The target is the archaeal Ribonuclease P protein component 4: MSRRRVPQKVLNDIGRERMDRLLGLAAEAVREDRPERARRYVEIARRIGAKTQVPLPQDVPICDGCGIPLMPGRNCTVRLGNHMVCVTCGMCGEIRRRPYLKEQSHD

The starting binder is: ESPYKIMKKIMKKAVKESGGNPKKAEEVFIEKSMDTEEEDEDAFDILYLLIDEKEFEKIINGDDDDDDDDEDEEEFEELLEALQ

Co-folded model of the target and the binder:
Amino acid sequence: MSRRRVPQKVLNDIGRERMDRLLGLAAEAVREDRPERARRYVEIARRIGAKTQVPLPQDVPICDGCGIPLMPGRNCTVRLGNHMVCVTCGMCGEIRRRPYLKEQSHD
Amino acid sequence: ESPYKIMKKIMKKAVKESGGNPKKAEEVFIEKSMDTEEEDEDAFDILYLLIDEKEFEKIINGDDDDDDDDEDEEEFEELLEALQ
């Protein structure tokens, strides 16, 4: 039996920091036109999050189809319509849809 | 050879290629470790938790003390046990 145990809070903090760093590297890899490398950084971040029980940040959009960070104007297109924000990945074609924040005016 | 010792070799190569910039060295380290991590993902995930920009600053500044390697390897083994 181990005499020491790493507190879960410490693991969460370390994991979150490393995941943020890796996601930043992934974004830089996209800007450098290295999509395979960007996907590997995201994959590592997911594994770190699983081991440390830290979810991926919700404010970092990742393509559900190919795992690349979505950067409007670079690797994806954004379309507004029907009260939705639709993001189409330019790498794999996956479409991510999110509701627009405000209610429609005809309500 | 243990994943910890392989990691230290990759770190030193990354520092050499980074031109003395610890943030760049961290980037290069992760890139160079990708092939090796495929063979032992769990061990390298633990190594990614242990290594940050400060470790590269130590190597760049010449403060890398071999006595600390024994303590750092023990920390790695503790984390590996805790997360399995």
């Amino acid at each position: 039996m181990s005499r020491r145990r790493v507190p879960q809070k410490v693991l969460n903090d370390i994991g979150r920091e490393r995941m943020d760093r890796l996601l930043g590297l992934a974004a830089e890899a996209v800007r450098e036109d290295r999509p395979e490398r960007a996907r590997r950084y995201v994959e590592i971040a997911r594994r770190i999050g699983a081991k440390t029980q830290v979810p991926l940040p919700q404010d970092v959009p990742i393509c559900d189809g190919c795992g690349i960070p979505l950067m409007p104007g670079r690797n994806c297109t954004v379309r507004l319509g029907n009260h939705m924000v639709c993001v189409t990945c330019g790498m794999c074609g996956e479409i991510r849809r999110r509701p627009y924040l405000k209610e429609q005016s005809h309500d | 050879e243990s994943p910890y010792k392989i990691m230290k070799k990759i770190m030193k190569k990354a520092v050499k290629e980074s031109g003395g910039n610890p943030k760049k060295a961290e980037e290069v380290f992760i890139e160079k470790s990708m092939d090796t991590e495929e063979e032992d993902e769990d061990a390298f995930d633990i190594l990614y938790l242990l290594i940050d920009e400060k470790e590269f600053e130590k190597i760049i500044n010449g403060d890398d003390d071999d006595d600390d390697d024994d303590e750092d390897e023990e920390e790695f083994e503790e984390l590996l046990e805790a997360l399995q």

The structures and effects described here are predictions from a structural model, unverified by experiment.

## Candidate 1

The edit is I to S at position 30, in binder helix 2, where isoleucine rests against target L22 and Y41. The candidate ranks far worse, and the model cannot place it reliably. Small, polar serine probably leaves this hydrophobic patch uncovered.

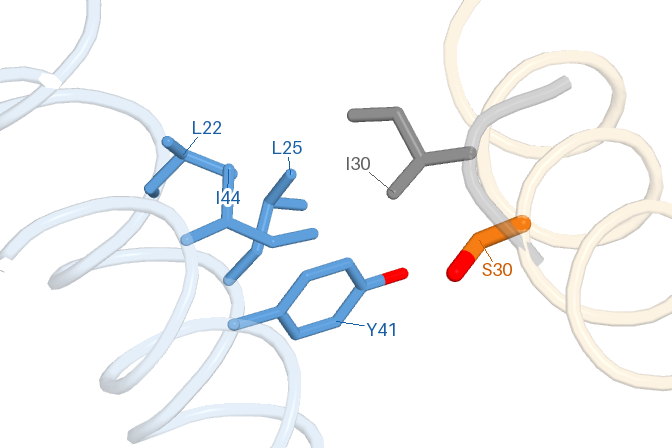
I to S at position 30 near target L22, L25 and Y41, with the old side chain gray, the new one orange and target residues blue. Dashes in these pictures mark polar contacts in a single prediction; the text follows the consensus of the predictions, so the two can differ.

## Candidate 2

The edits are L to Q at position 49 (helix 3) and L to F at position 79 (helix 5). L49 touches target I14, I48 and T52 and makes a backbone hydrogen bond to R18; L79 touches target V6. Predicted binding is sharply reduced, with no dependable pose. Glutamine may suit its largely nonpolar surroundings poorly, but either edit could be responsible.

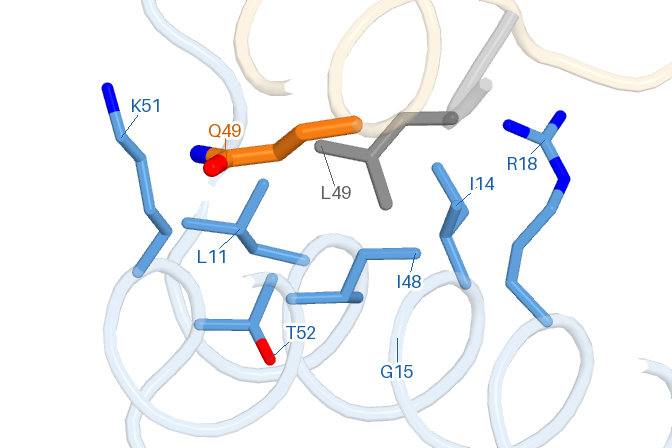
L to Q at position 49, near target I14, R18, I48 and T52.

## Candidate 3

This candidate changes E to R at position 37 (helix 2) and D to E at position 67 (helix 5). E37 forms salt bridges with target R40 and R47 and touches I44, while D67 has no lasting contact.

The predicted effect is positive, and the candidate becomes the reference. Neither new residue engages the target consistently. Binder Y48 shifts from target I44 to R18 and L22, and binder L79 leaves V6. These contacts do not readily explain the gain, and neither edit can be credited alone.

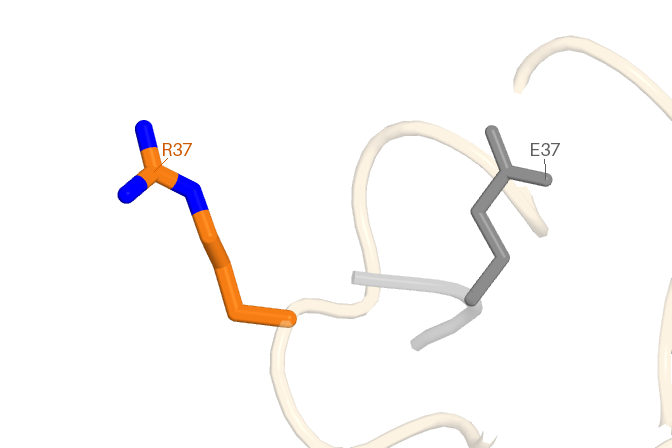
E to R at position 37, with the old binder laid onto the new pose and no target residue close enough to draw.

## Candidate 4

L to Q at position 49 now comes alone, replacing the leucine that meets target I14, I48 and T52. Predicted affinity is much lower, and the binder's placement is uncertain. This edit is thus enough for a large loss, probably because a polar amide is costly to bury among hydrophobic side chains.

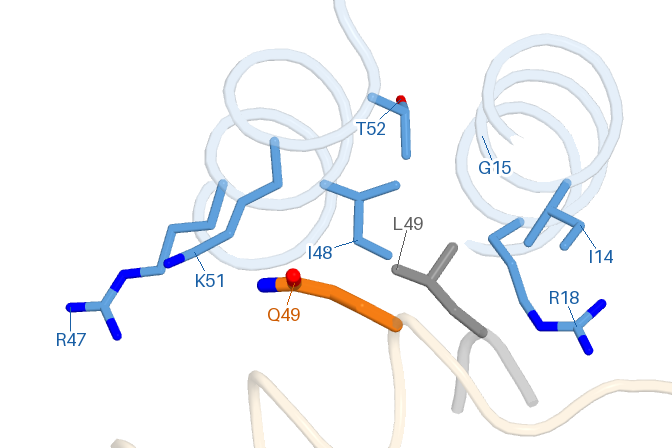
L to Q at position 49, with target I14, R18, I48 and T52.

## Candidate 5

The edit is L to R at position 83, in helix 5, where leucine touches target L11. The candidate underperforms in silico. Arginine gives up L11 and lies near target K51, likely trading a hydrophobic contact for charge repulsion.

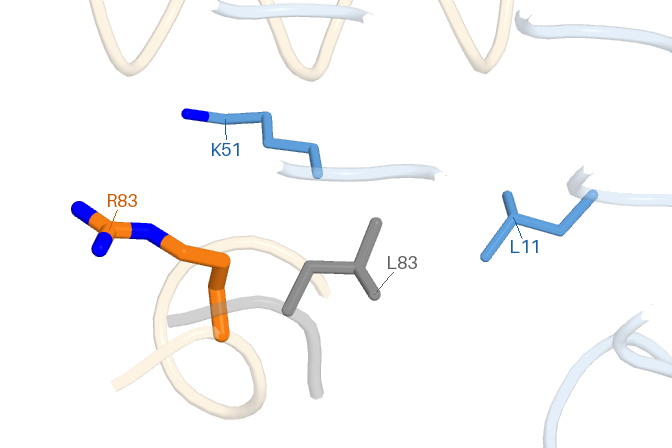
L to R at position 83, near target L11 and K51.

## Candidate 6

The edit is E to N at position 27, in helix 2. The glutamate lies against target L25, close to the similarly charged E28. Predicted binding is essentially unchanged, so the reference stays. Asparagine keeps L25 and hydrogen-bonds to target R21, which binder I30 now also touches. The negative charge appears dispensable here.

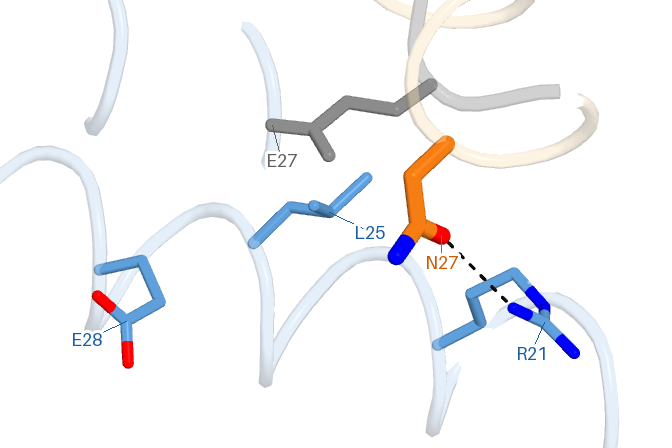
E to N at position 27, near target R21, L25 and E28.

## Candidate 7

Here E to A at position 27 accompanies E to R at position 78 (helix 5). E27 touches target L25, and E78 forms a salt bridge with target R4. The pair ranks worse. Alanine only grazes target L25 and Y41, the new arginine faces R4's positive charge, and binder I30 loses target L22. Both thinner packing and repulsion could contribute.

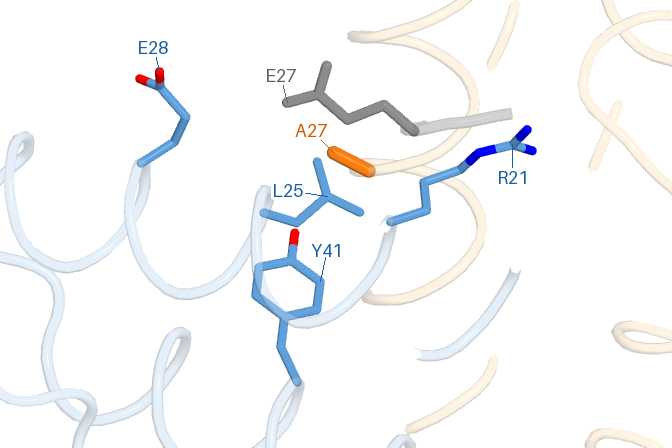
E to A at position 27, near target R21, L25, E28 and Y41.

## Candidate 8

The edit is M to Y at position 34, in helix 2. Methionine lies across target R37, R40, Y41 and I44, with a backbone hydrogen bond to R40. Predicted affinity is lower. Tyrosine touches target R40 and E43 and hydrogen-bonds to E43, but abandons the rest, while binder D45 loses its salt bridge to target K51. A rigid ring probably follows this surface less well than a flexible chain.

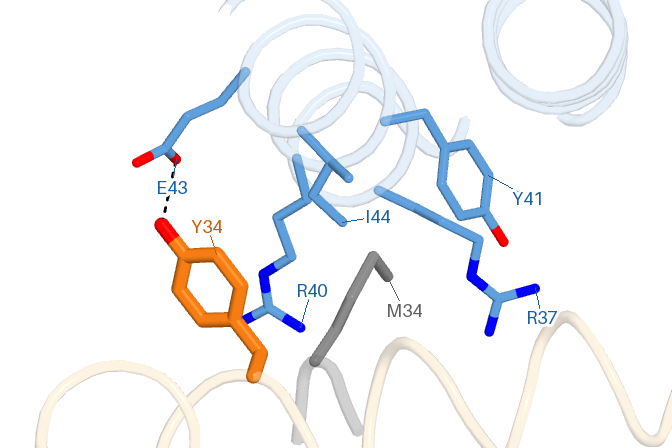
M to Y at position 34, near target R37, R40, Y41, E43 and I44.

## Candidate 9

The edit is F to E at position 44, in helix 3, where the ring touches target I44. The predicted effect is negative. Glutamate finds no stable partner, and binder D42 loses its salt bridge to target K51. Despite the nearby arginines, nonpolar bulk seems more useful here than another acid.

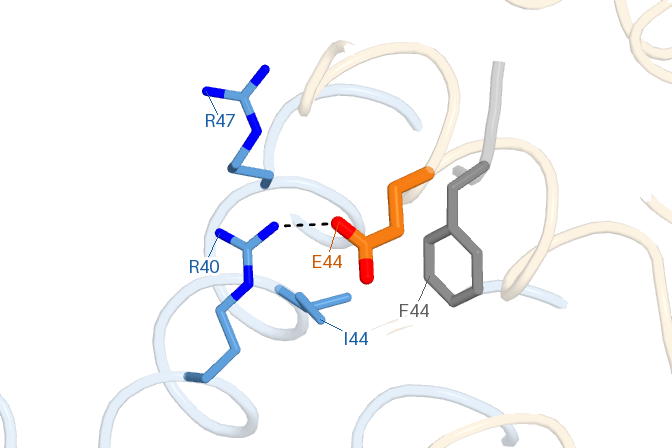
F to E at position 44, near target R40, I44 and R47.

## Candidate 10

Both edits lie in helix 3: E to R at position 41 and F to M at position 44. E41 forms a salt bridge with target R47 and sits near E43; F44 touches target I44. Predicted binding is reduced. Arginine only brushes target E43 and R47, and methionine makes no lasting contact. The lost salt bridge, the lost ring contact or both may be the cause.

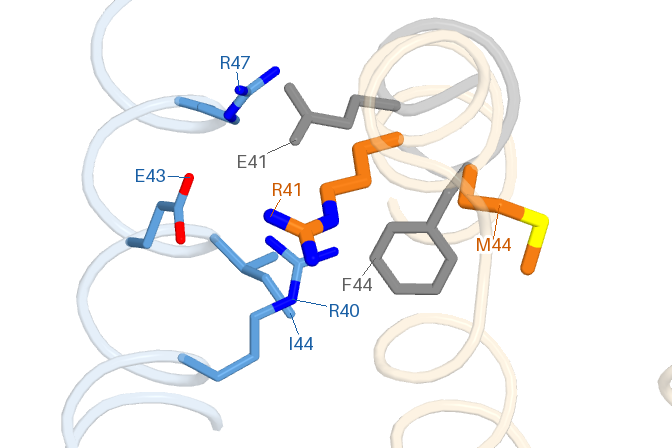
E to R at position 41 and F to M at position 44, near target R40, E43, I44 and R47.

## Candidate 11

The edit is L to F at position 49, the helix 3 site facing target I14, I48 and T52. The candidate ranks worse. Phenylalanine keeps those partners, adds target L11 and G15, and makes a backbone hydrogen bond to R18. However, binder I30 loses target L22, and binder M34 loses target R37 and Y41. The larger ring may shift the binder enough to loosen helix 2.

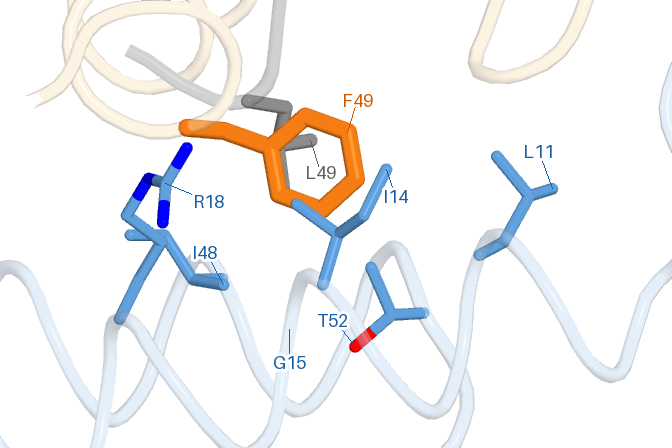
L to F at position 49, near target L11, I14, G15, R18, I48 and T52.

## Candidate 12

The edit is Y to F at position 48, in helix 3. Tyrosine rests against target R18 and L22, with a backbone hydrogen bond to R18. The candidate underperforms in silico. Phenylalanine retains all of these contacts, though binder E27 and I30 lose target L25 and L22, respectively. The hydroxyl seems to matter, but the contacts do not show why.

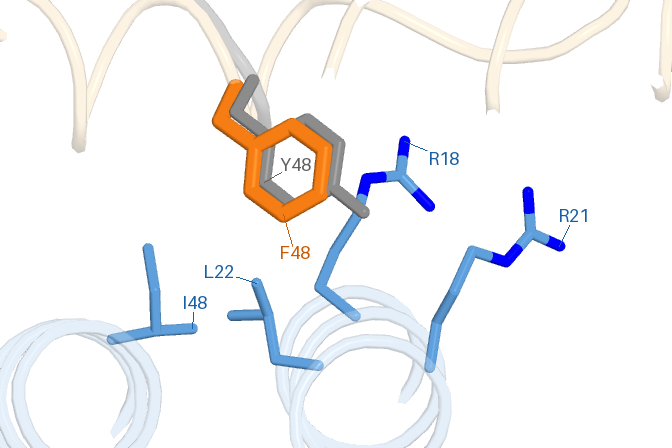
Y to F at position 48, near target R18, R21, L22 and I48.

## Candidate 13

This candidate combines E to P at position 27 with L to F at position 49. E27 touches target L25, and L49 touches target I14, I48 and T52. Predicted affinity is far lower, and the model finds no reliable arrangement. Phenylalanine alone cost less, so proline probably adds to the loss by disrupting helix 2.

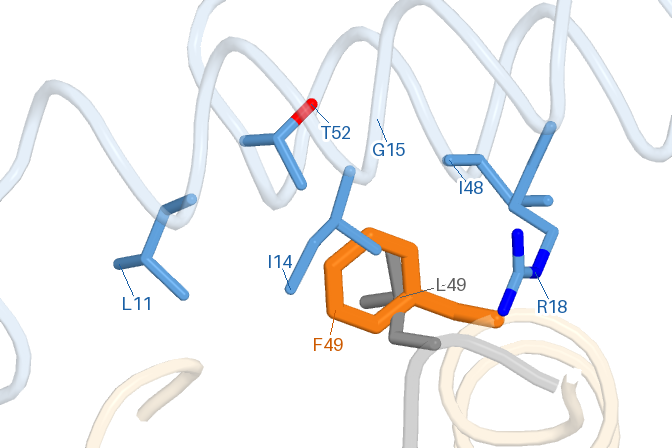
L to F at position 49, with target L11, I14, G15, R18, I48 and T52.

## Candidate 14

The edits are M to E at position 34 and D to E at position 35, both in helix 2. M34 spans target R37, R40, Y41 and I44, and D35 forms a salt bridge with R40. The predicted effect is negative. E34 takes over that salt bridge but touches only R40, and E35 has no consistent partner. Losing methionine's broad coverage is a plausible cause, though the edits are not separated.

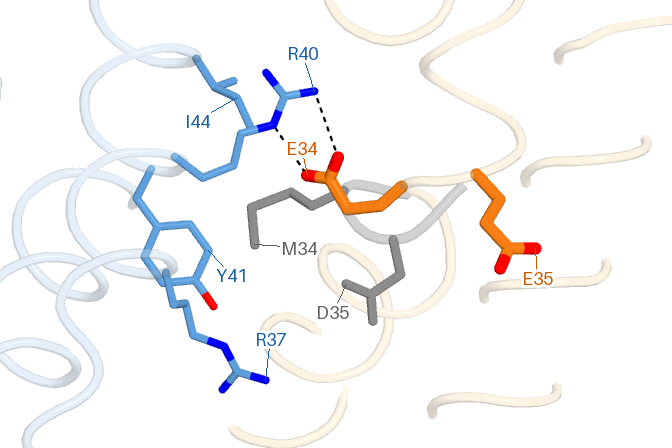
M to E at position 34 and D to E at position 35, near target R37, R40, Y41 and I44.

## Candidate 15

The edit is Y to M at position 48, replacing the ring that meets target R18 and L22. The candidate ranks far worse and yields no trustworthy pose. Since phenylalanine was less costly, a flat aromatic surface appears important here.

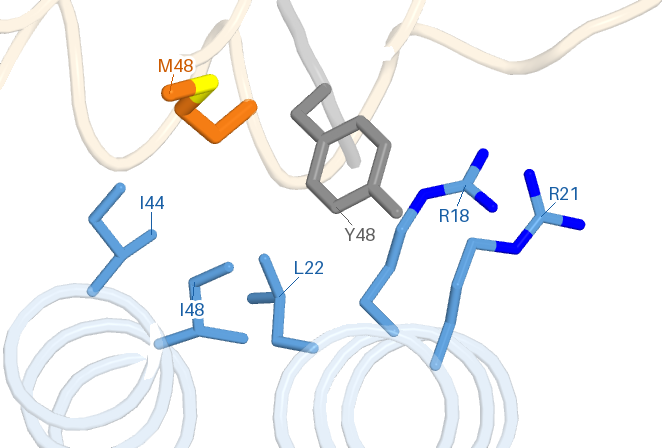
Y to M at position 48, near target R18, R21, L22, I44 and I48.

## Candidate 16

The edit is A to Q at position 82, in helix 5, where alanine has no lasting target contact. Predicted binding is improved, and this becomes the reference. Glutamine lies against target R5 and V6 and hydrogen-bonds to the V6 backbone. Its length and amide likely help it secure the target's N-terminal loop.

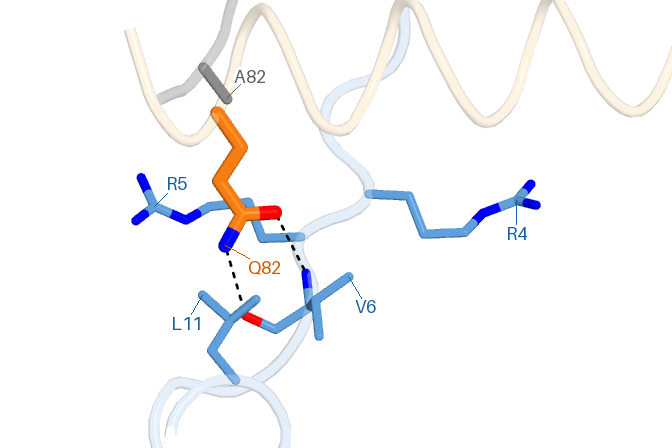
A to Q at position 82, near target R4, R5, V6 and L11.

## Candidate 17

The edit is E to F at position 27, where glutamate touches target L25. The candidate outperforms in silico and is the new reference. Phenylalanine also rests on L25, and binder L79 regains target V6. A large nonpolar ring probably covers the leucine better than glutamate or asparagine does.

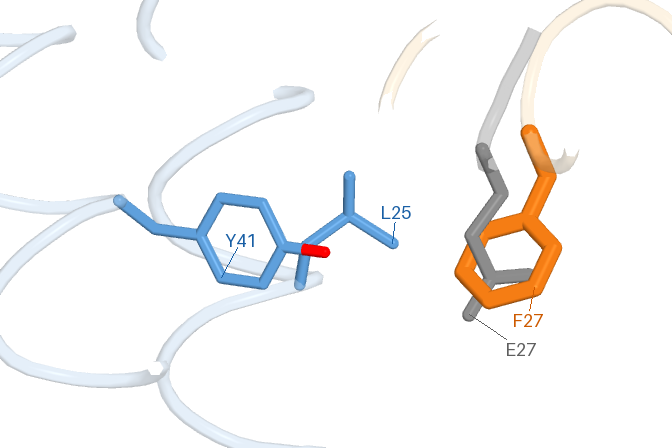
E to F at position 27, near target L25 and Y41.

## Candidate 18

The edits are D to T at position 45 (helix 3) and D to E at position 63 (a loop). D45 touches target I48 and forms salt bridges with R47 and K51; D63 has no stable contact. Predicted binding is greatly reduced. Threonine still touches R47 and I48 but forms neither salt bridge, and binder M34 loses target Y41. With E63 also making no lasting contact, the missing charge at position 45 is the likelier cause, though it is not tested alone.

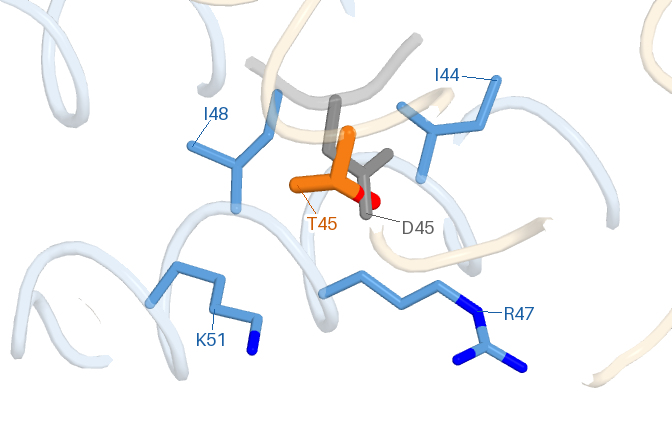
D to T at position 45, near target I44, R47, I48 and K51.

## Final design

Candidate 17 is the best overall. It carries E to F at position 27, E to R at position 37, D to E at position 67 and A to Q at position 82. It ranks far better than the start, with a confidently predicted interface.

Its sequence is: ESPYKIMKKIMKKAVKESGGNPKKAEFVFIEKSMDTREEDEDAFDILYLLIDEKEFEKIINGDDDDEDDDEDEEEFEELLEQLQ

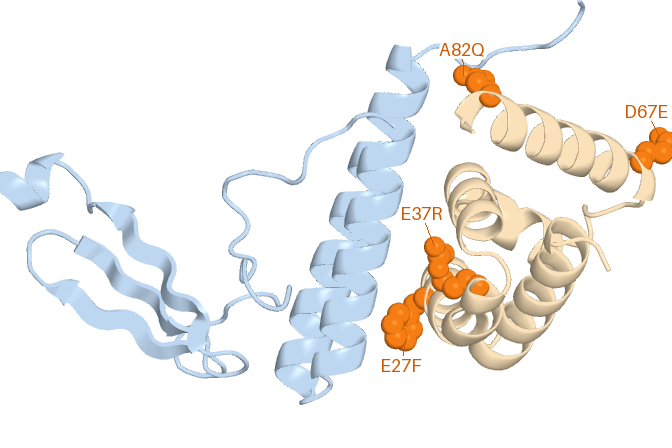
The final complex, with the target pale blue, the binder pale orange and side chains that differ from the start as orange spheres.

## What the predictions favor

On binder helix 2, the predictions favor nonpolar side chains over the target surface formed by L22, L25, Y41 and I44: phenylalanine at 27, isoleucine at 30 and flexible methionine at 34. On helix 3, they favor tyrosine at 48 against target R18 and L22, and leucine at 49 against target I14, I48 and T52. Phenylalanine at 44 also fares better than glutamate.

Acids at binder positions 41, 42 and 45 pair with target R40, R47 and K51 and appear worth keeping, although none is edited alone. Not every salt bridge is needed, as the retained arginine at binder position 37 shows. On helix 5, the predictions favor glutamine at 82, reaching the target's V6 backbone, and leucine at 83 against target L11.

They argue against serine at 30, a polar or bulkier residue at 49, and losing the tyrosine ring or its hydroxyl at 48. Arginine at 41, 78 or 83, close to the target's positive charges, and proline within helix 2 also look risky, though of these only arginine at 83 is tested in isolation.